Mutations in a minibinder designed against a Rieske [2Fe-2S] domain-containing protein

A tryptophan on a loop was the most distinctive residue of the site, which lay on a Rieske [2Fe-2S] domain-containing protein from Actinomycetota. Nearby were aliphatic side chains, several acidic residues and a helix bearing both positive and negative charge. All structures and effects on binding described here came from computation, and none was measured in an experiment.

Target sequence: MPTTDDIVRELMDREQLKELRAKYFRCLDLRDHEGFRSVFTEDAVLEVPEVDLILRGHEEIADKVLASLTGAVSAHHGHTHELAITGPDTATGIWAMQDIVEWPPTASGERIGITGVGHYHDEYLKQDGQWRIAKVRLVRIRVQSLSDL

Starting sequence of the 94-residue binder: GYARRRRHLIVNLRFARERLQGIRRKVERDEFTRSNEMAVRMLKLWLRALRSQFAEVLRNPALRALHEALSRLAEELKNEIAIRKVERARRRGQ

The two are predicted to dock like this:
């Protein structure tokens, strides 16, 4: 039987994981490089199978993901999570997501950007009392160019 | 500043080059996937965004030439993939 302390610990872990994921989105959309890098473990992996992309390590993830958004306005949102504490220092999560990334239009007024829907599949590790993301797999159901809308 | 924006462009152009060269190798081997086709479409969009956003940095001839070469490569890969998809469909129809 789980103790009261075990129950409280699980509830706190779940809240901390929600905050971690919120920090991911905020730092991403604000181009906060230090904050964004800090949500990952050192050897984290980010995968986007839709476009056959794999990035390895928190430095490469932060450098390339944030550079790719330079000059854009973006909103990355996650919802309706399914979190599981799988061990004292391990957890997983699934987050429904939607995003928009938009650059200023061309001189002729053509929109440049994308909007998408899908799910983040996360693996988490607790390191030195801090939850971090060890793996992100972004599985997009659909991505549309803003010029098609 | 200008120096920071130039570093960002260079990082993005190197990343785009790495992605396009990898996809080109798969296309040459007839090993490309729907994911690679989608990646080319997204890279084309991204290269257009870079041209718009870094116009002042792209006054540098070497950076402009690199951006133009990558844009041509992306267009070529889009077209080559389209041709090979038709060829694959014909073979499957047999």
């Amino acid at each position: 039987m789980p103790t009261t302390d075990d129950i409280v610990r699980e509830l706190m872990d779940r809240e901390q994981l929600k905050e971690l994921r919120a920090k991911y989105f905020r730092c991403l959309d604000l181009r906060d490089h230090e904050g964004f890098r800090s949500v990952f473990t050192e050897d984290a992996v980010l995968e986007v199978p839709e476009v056959d992309l794999i990035l390895r390590g928190h430095e490469e993830i932060a450098d390339k993901v944030l550079a790719s958004l330079t000059g854009a306005v973006s909103a990355h949102h996650g919802h309706t999570h399914e979190l599981a504490i799988t061990g004292p220092d391990t957890a997983t999560g699934i987050w429904a997501m939607q995003d928009i990334v938009e650059w200023p239009p061309t001189a002729s007024g053509e929109r440049i950007g994308i909007t998408g829907v899908g799910h983040y599949h996360d693996e988490y590790l607790k390191q030195d009392g801090q939850w971090r993301i060890a793996k992100v797999r972004l599985v997009r159901i659909r991505v549309q160019s803003l010029s098609d809308l | 500043g200008y120096a920071r924006r130039r570093r960002h462009l260079i990082v993005n152009l190197r990343f785009a080059r790495e992605r396009l060269q990898g996809i080109r190798r798969k296309v040459e081997r007839d090993e490309f996937t729907r994911s690679n086709e989608m990646a080319v479409r997204m890279l084309k969009l991204w290269l257009r965004a870079l041209r718009s956003q870094f116009a002042e940095v792209l006054r540098n001839p070497a950076l402009r030439a690199l951006h133009e070469a990558l844009s041509r490569l992306a267009e070529e890969l889009k077209n080559e993939i389209a041709i090979r998809k038709v060829e694959r469909a014909r073979r499957r129809g047999q």

The starting model met the target with two helices. Binder helix 1 ran past target Lys64 and Ala67 to Asp52, while helix 2 stretched from target Val51 across Ile114 and Ile112 to Trp103. Each step introduced one or more mutations into the parent sequence, meaning the best design up to that point.

With F54Y in place, predicted binding was weaker than for the parent sequence. Binder Phe54, in helix 2, had packed against target Thr70, and tyrosine did the same. Its added hydroxyl found no hydrogen-bond partner on the target and may have been costly to accommodate, although the unchanged contact did not explain the loss. Phenylalanine was retained.

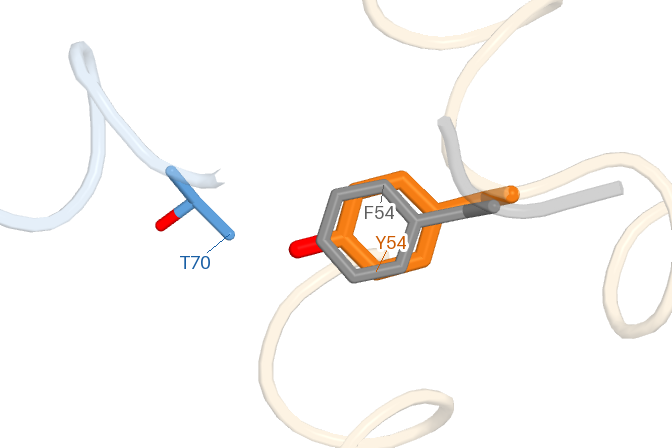
F54Y beside target Thr70, with the old side chain in gray, the new one in orange and target residues in blue. Throughout, dashed lines are the polar contacts of just the one model drawn; the description keeps to bonds found in a majority of the models.

H8D with S35P, compared with the parent sequence, gave stronger predicted binding. In binder helix 1, His8 had only grazed target Thr70, and aspartate made no steady contact in this model. In helix 2, Ser35 had hydrogen-bonded to the backbone of target Pro49 and Glu50 and packed on Val51. Proline gave up those bonds and rested against Glu50, Val51 and Asp52. Its rigid ring may have fitted this turn of the target well while steadying the beginning of the helix, but the two mutations were not tested separately. Both were carried forward.

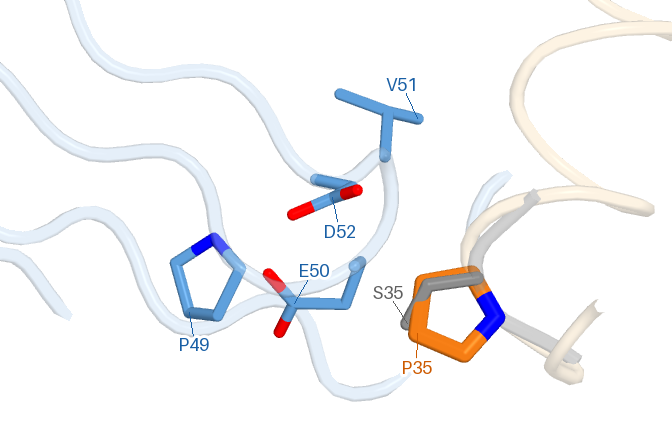
S35P with target Pro49, Glu50, Val51 and Asp52.

The W46L variant was predicted to be a better binder than the parent sequence. Binder Trp46, in helix 2, had hydrogen-bonded to the backbone of target Ser68 and packed against Ser68 and Trp103. Leucine kept only the packing on Ser68. A gain despite lost contacts suggested that the indole had been too bulky here, and that a smaller hydrophobic side chain let the helix settle more comfortably. Leu46 was kept.

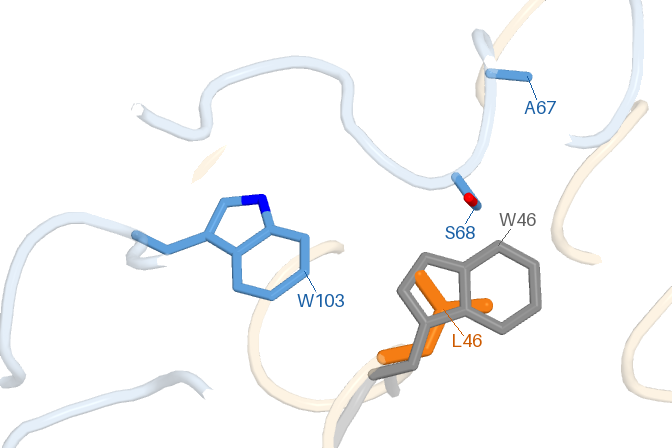
W46L with target Ala67, Ser68 and Trp103.

Following E18Y and Q53R, the complex was predicted to be far less stable. Binder Glu18, in helix 1, had lightly touched target Lys64, while Gln53, in helix 2, had packed against Gly71, Trp103 and Pro104. The variant could not be placed reliably on the target, so its contacts could not be interpreted. A long, positively charged arginine may have been hard to fit beside Trp103, and tyrosine replaced a negative charge near Lys64 with a large ring. Either could have been responsible, and both were discarded.

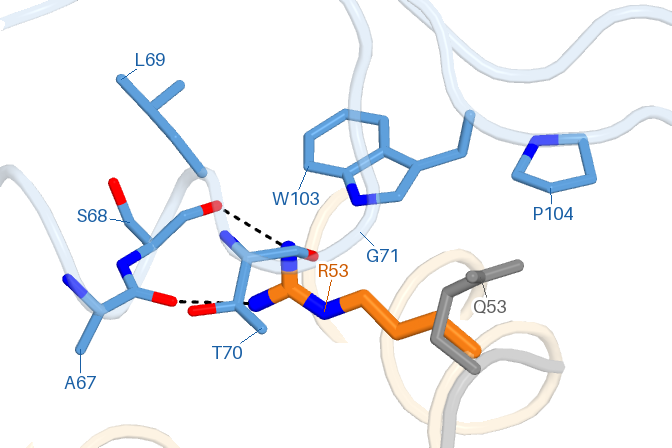
Q53R near target Ala67 to Gly71, Trp103 and Pro104.

The binder with V11I and Q53N was predicted to outbind the parent sequence. Isoleucine, in binder helix 1, packed against target Lys64 and Ala67 as valine had, with an extra carbon that could have filled the space more closely. The shorter Asn53 stayed against target Trp103 and exchanged the packing on Gly71 and Pro104 for a hydrogen bond to the backbone of Thr70. Elsewhere, binder Leu45 lost its contact with target Ile112. Closer packing or the new bond might have accounted for the gain, and the pair entered the parent sequence together.

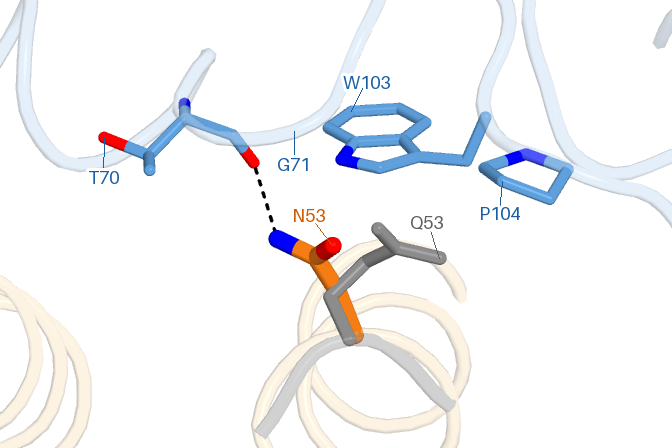
Q53N with target Thr70, Gly71, Trp103 and Pro104.

In a word, the predicted effect of R51E, N53Q and F54S was favorable. All three lay in binder helix 2. The restored Gln53 gave up the hydrogen bond to target Thr70 and packed on Gly71 and Trp103. Ser54 abandoned the contact that phenylalanine had made with Thr70, and position 51 had no steady target contact with either charge. Binder Leu45 regained target Ile112. Together with the F54Y result, this suggested that the edge of the site had little use for a large ring at position 54, although no single mutation could be credited. All three were adopted.

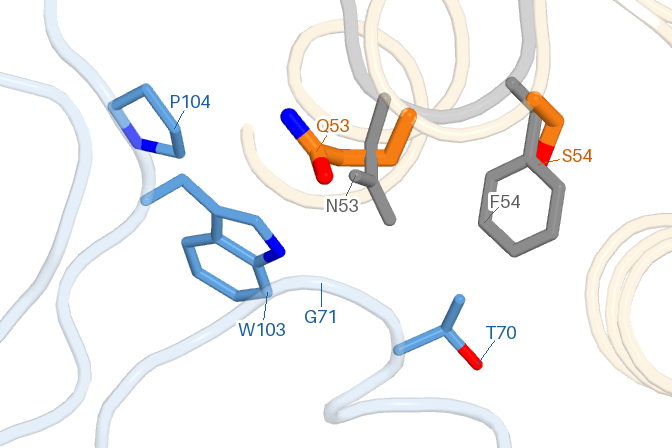
N53Q and F54S with target Thr70, Gly71, Trp103 and Pro104.

With R19I and M38H in place, predicted binding was far weaker than for the parent sequence. Binder Arg19, in helix 1, had hydrogen-bonded to the backbone of target Val51 and Asp52, which isoleucine's side chain could not do, and the position lost contact. In helix 2, Met38 had only brushed target Glu50 and Val51, whereas histidine packed on Glu50. Binder Phe15 gained target Leu55, but helix 1 also lost the salt bridge from Arg7 to target Asp63, the packing of Ile11 on Asp63 and the hydrogen bond from Asn12 to the Ser68 backbone. Arg19 may thus have anchored the whole helix, though a contribution from His38 could not be excluded. Neither mutation was kept.

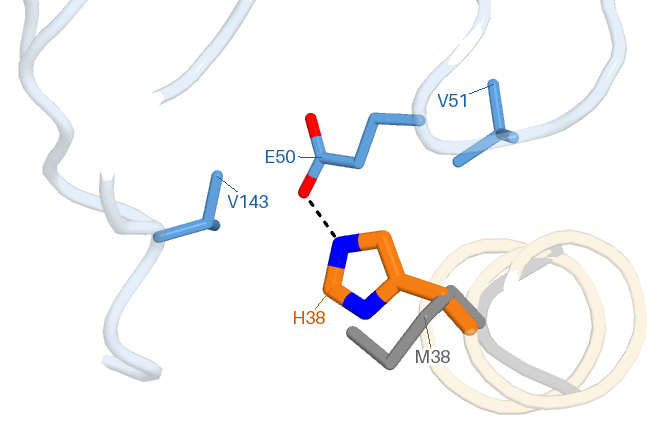
M38H with target Glu50, Val51 and Val143.

D8A and the parent sequence were about equivalent in predicted binding. By this stage, binder Asp8 packed on target Ala67 and hydrogen-bonded to Thr70. Alanine packed against both without the bond. A polar interaction at the edge of an interface competes with water, so it may have added little beyond what a small, helix-favoring residue provided. Asp8 remained.

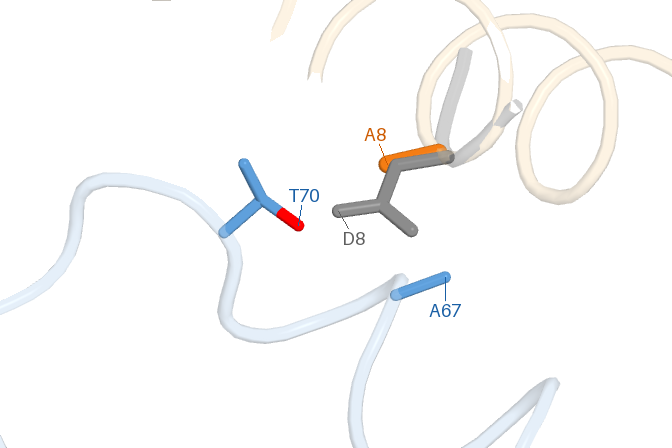
D8A with target Ala67 and Thr70.

The R48Q variant was predicted to be about as good a binder as the parent sequence. Binder Arg48, in helix 2, had formed a salt bridge with target Glu110, whereas glutamine packed on nearby Ile112. Either the ion pair with this loop was worth little or the new packing compensated for it. The parent sequence kept its arginine.

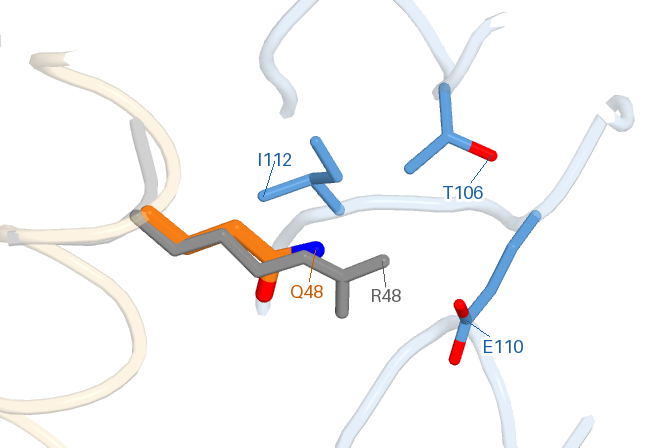
R48Q with target Thr106, Glu110 and Ile112.

Following M42I, L45F and R48K, the modelled complex was far less stable. These positions ran along one face of binder helix 2, where Met42 had packed on target Ile114, Leu45 on Ile112 and Gly113, and Arg48 had paired with Glu110. No dependable binding arrangement emerged for the variant. Since lysine preserved the charge and glutamine had been tolerated at position 48, the hydrophobic replacements were the likelier cause. Branched isoleucine lacks methionine's flexible reach, and a phenyl ring may have been too large against the target strand. All three were rejected.

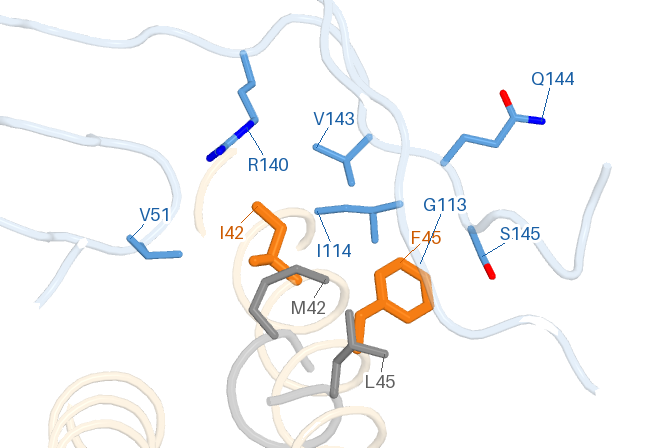
L45F and M42I with target residues including Val51, Gly113, Ile114 and Val143.

The binder with I11A, G22A and A82E was predicted to underperform the parent sequence. Binder Ile11 had by now covered target Asp63, Lys64 and Ala67, but alanine scarcely reached Ala67. The Arg7 salt bridge to target Asp63 and the Asn12 hydrogen bond to target Ser68 also disappeared. Binder positions 22, in helix 1, and 82, in helix 3, made no steady target contact before or after. Lost packing at position 11 was therefore the simplest explanation, though not an isolated one. The parent sequence was unchanged.

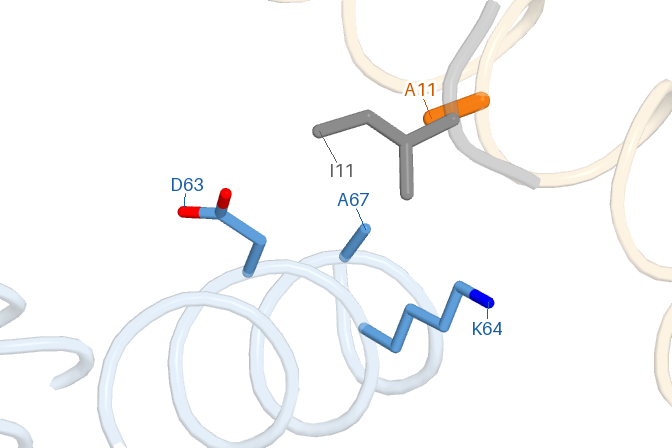
I11A with target Asp63, Lys64 and Ala67.

In brief, the prediction for I11Y with R48H was far worse than for the parent sequence. Binder Tyr11 packed on target Asp63 and Lys64 but no longer on Ala67. Around it, binder Arg7 lost its salt bridge to Asp63, Asp8 its packing on Ala67 and Asn12 its hydrogen bond to Ser68. His48 exchanged the salt bridge with target Glu110 for packing on Ile112, as glutamine had done without penalty. This pointed toward the tyrosine, whose ring may have pushed helix 1 out of position. Both mutations were dropped.

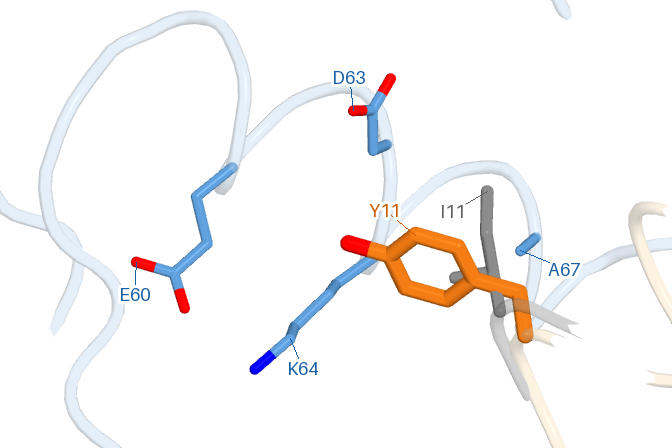
I11Y with target Glu60, Asp63, Lys64 and Ala67.

With A49I and Q53E in place, predicted binding was about the same as for the parent sequence. In binder helix 2, Ile49 kept alanine's contact with target Trp103 and added Ile112, while Glu53 kept Gly71 and Trp103 and added Pro104. Binder Glu18 gained a salt bridge to target Lys64, and Asn36 a hydrogen bond to target Asp52. However, binder Leu45 came off Ile112 and Gly113, and Asn12 lost its bond to Ser68. The added bulk appeared to redistribute the contacts without improving the overall fit, and the pair was not adopted.

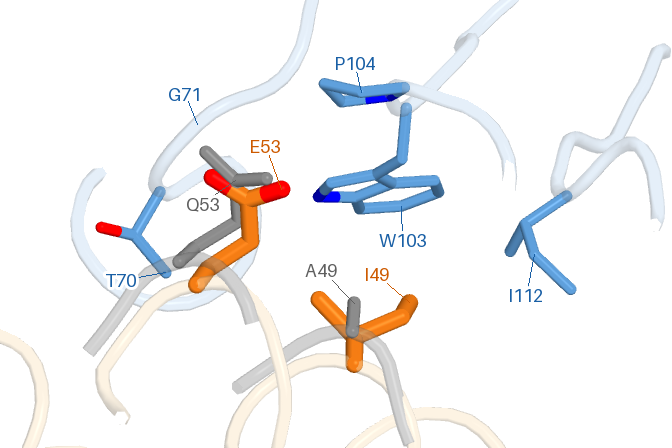
Q53E and A49I with target Thr70, Gly71, Trp103, Pro104 and Ile112.

E18D, set against the parent sequence, gave roughly equivalent predicted binding. Binder Glu18 had made only marginal contact with target Lys64, and the shorter aspartate made no steady contact. The charge was preserved and there had apparently been little direct interaction to lose. Glu18 was retained.

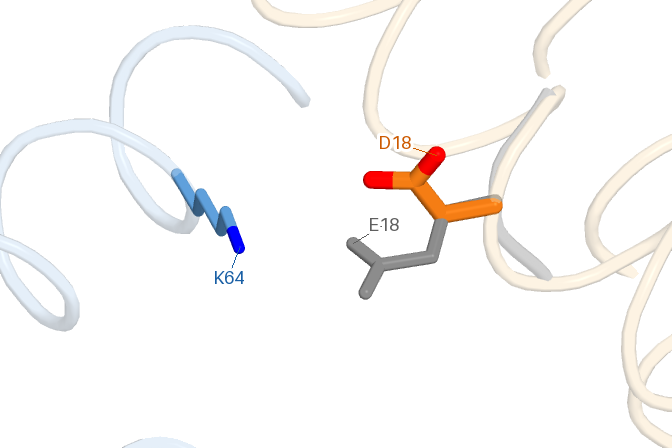
E18D beside target Lys64.

The variant with F32P and L50D was predicted to be a worse binder than the parent sequence. Neither binder position 32, in a loop, nor position 50, in helix 2, contacted the target steadily before or after. Binder Pro35 lost target Glu50 and Asp52, while Glu18 gained a salt bridge to target Lys64, Arg19 packed on Leu53 and Met38 on Glu50. These mixed shifts did not clearly explain the result. Replacing two hydrophobic residues with proline and a charge may have disturbed the binder's own fold. Neither mutation was carried forward.

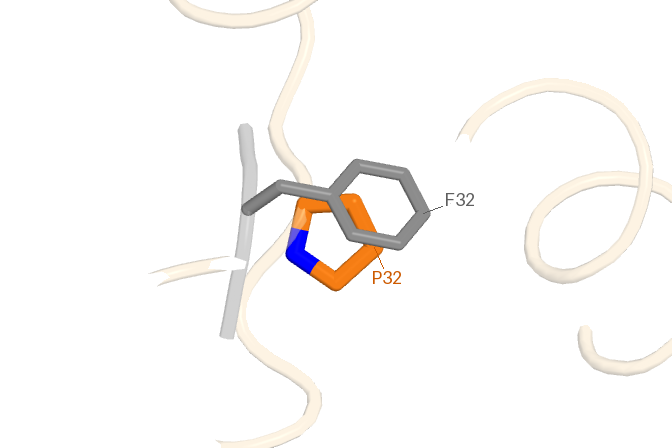
F32P, with no target residue close enough to be drawn.

The best design was the one produced by the R51E, N53Q and F54S step. It differed from the start by H8D, V11I, S35P, W46L, R51E and F54S, and was predicted to bind far better, with a confidently modelled interface.

Final sequence: GYARRRRDLIINLRFARERLQGIRRKVERDEFTRPNEMAVRMLKLLLRALESQSAEVLRNPALRALHEALSRLAEELKNEIAIRKVERARRRGQ

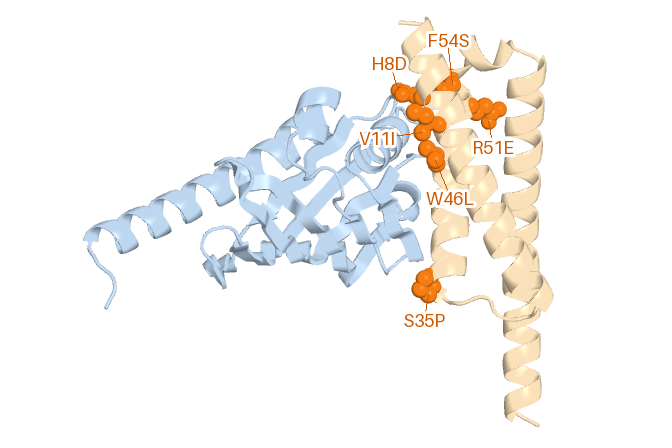
The final complex, with the target in pale blue, the binder in pale orange and the side chains that differ from the start as orange spheres.

On binder helix 1, the predictions favored a medium-sized aliphatic residue at position 11, against target Asp63, Lys64 and Ala67, and Arg19 as a hydrogen-bond donor to the backbone of target Val51 and Asp52. These were supported by Asn12 bonding to the backbone of Ala67 and Ser68, Phe15 packing on Leu53 and Lys64, and salt bridges from Arg7 to Asp63 and Lys26 to Asp52, although these supporting binder residues were never varied.

On binder helix 2, they favored compact or flexible nonpolar side chains: Pro35 and Ala39 at target Val51, Met42 on Ile114, Leu45 on Ile112 and Gly113, and leucine in preference to tryptophan at position 46, against Ser68. Target Trp103 was suited by Ala49 and an amide side chain at binder position 53, with isoleucine and glutamate tolerated as a pair. Binder positions 8, 18 and 48 accepted alanine, aspartate and glutamine, respectively, with little predicted change.

The predictions argued against Trp46 and Tyr54 in the binder. Less certainly, because the mutations came in combinations, they also disfavored alanine or tyrosine at position 11, loss of Arg19, isoleucine at 42 with phenylalanine at 45, tyrosine at 18 with arginine at 53, and removal of hydrophobic residues that may support the binder's fold. Overall, they favored side chains sized to fit the surface over added bulk or additional contacts.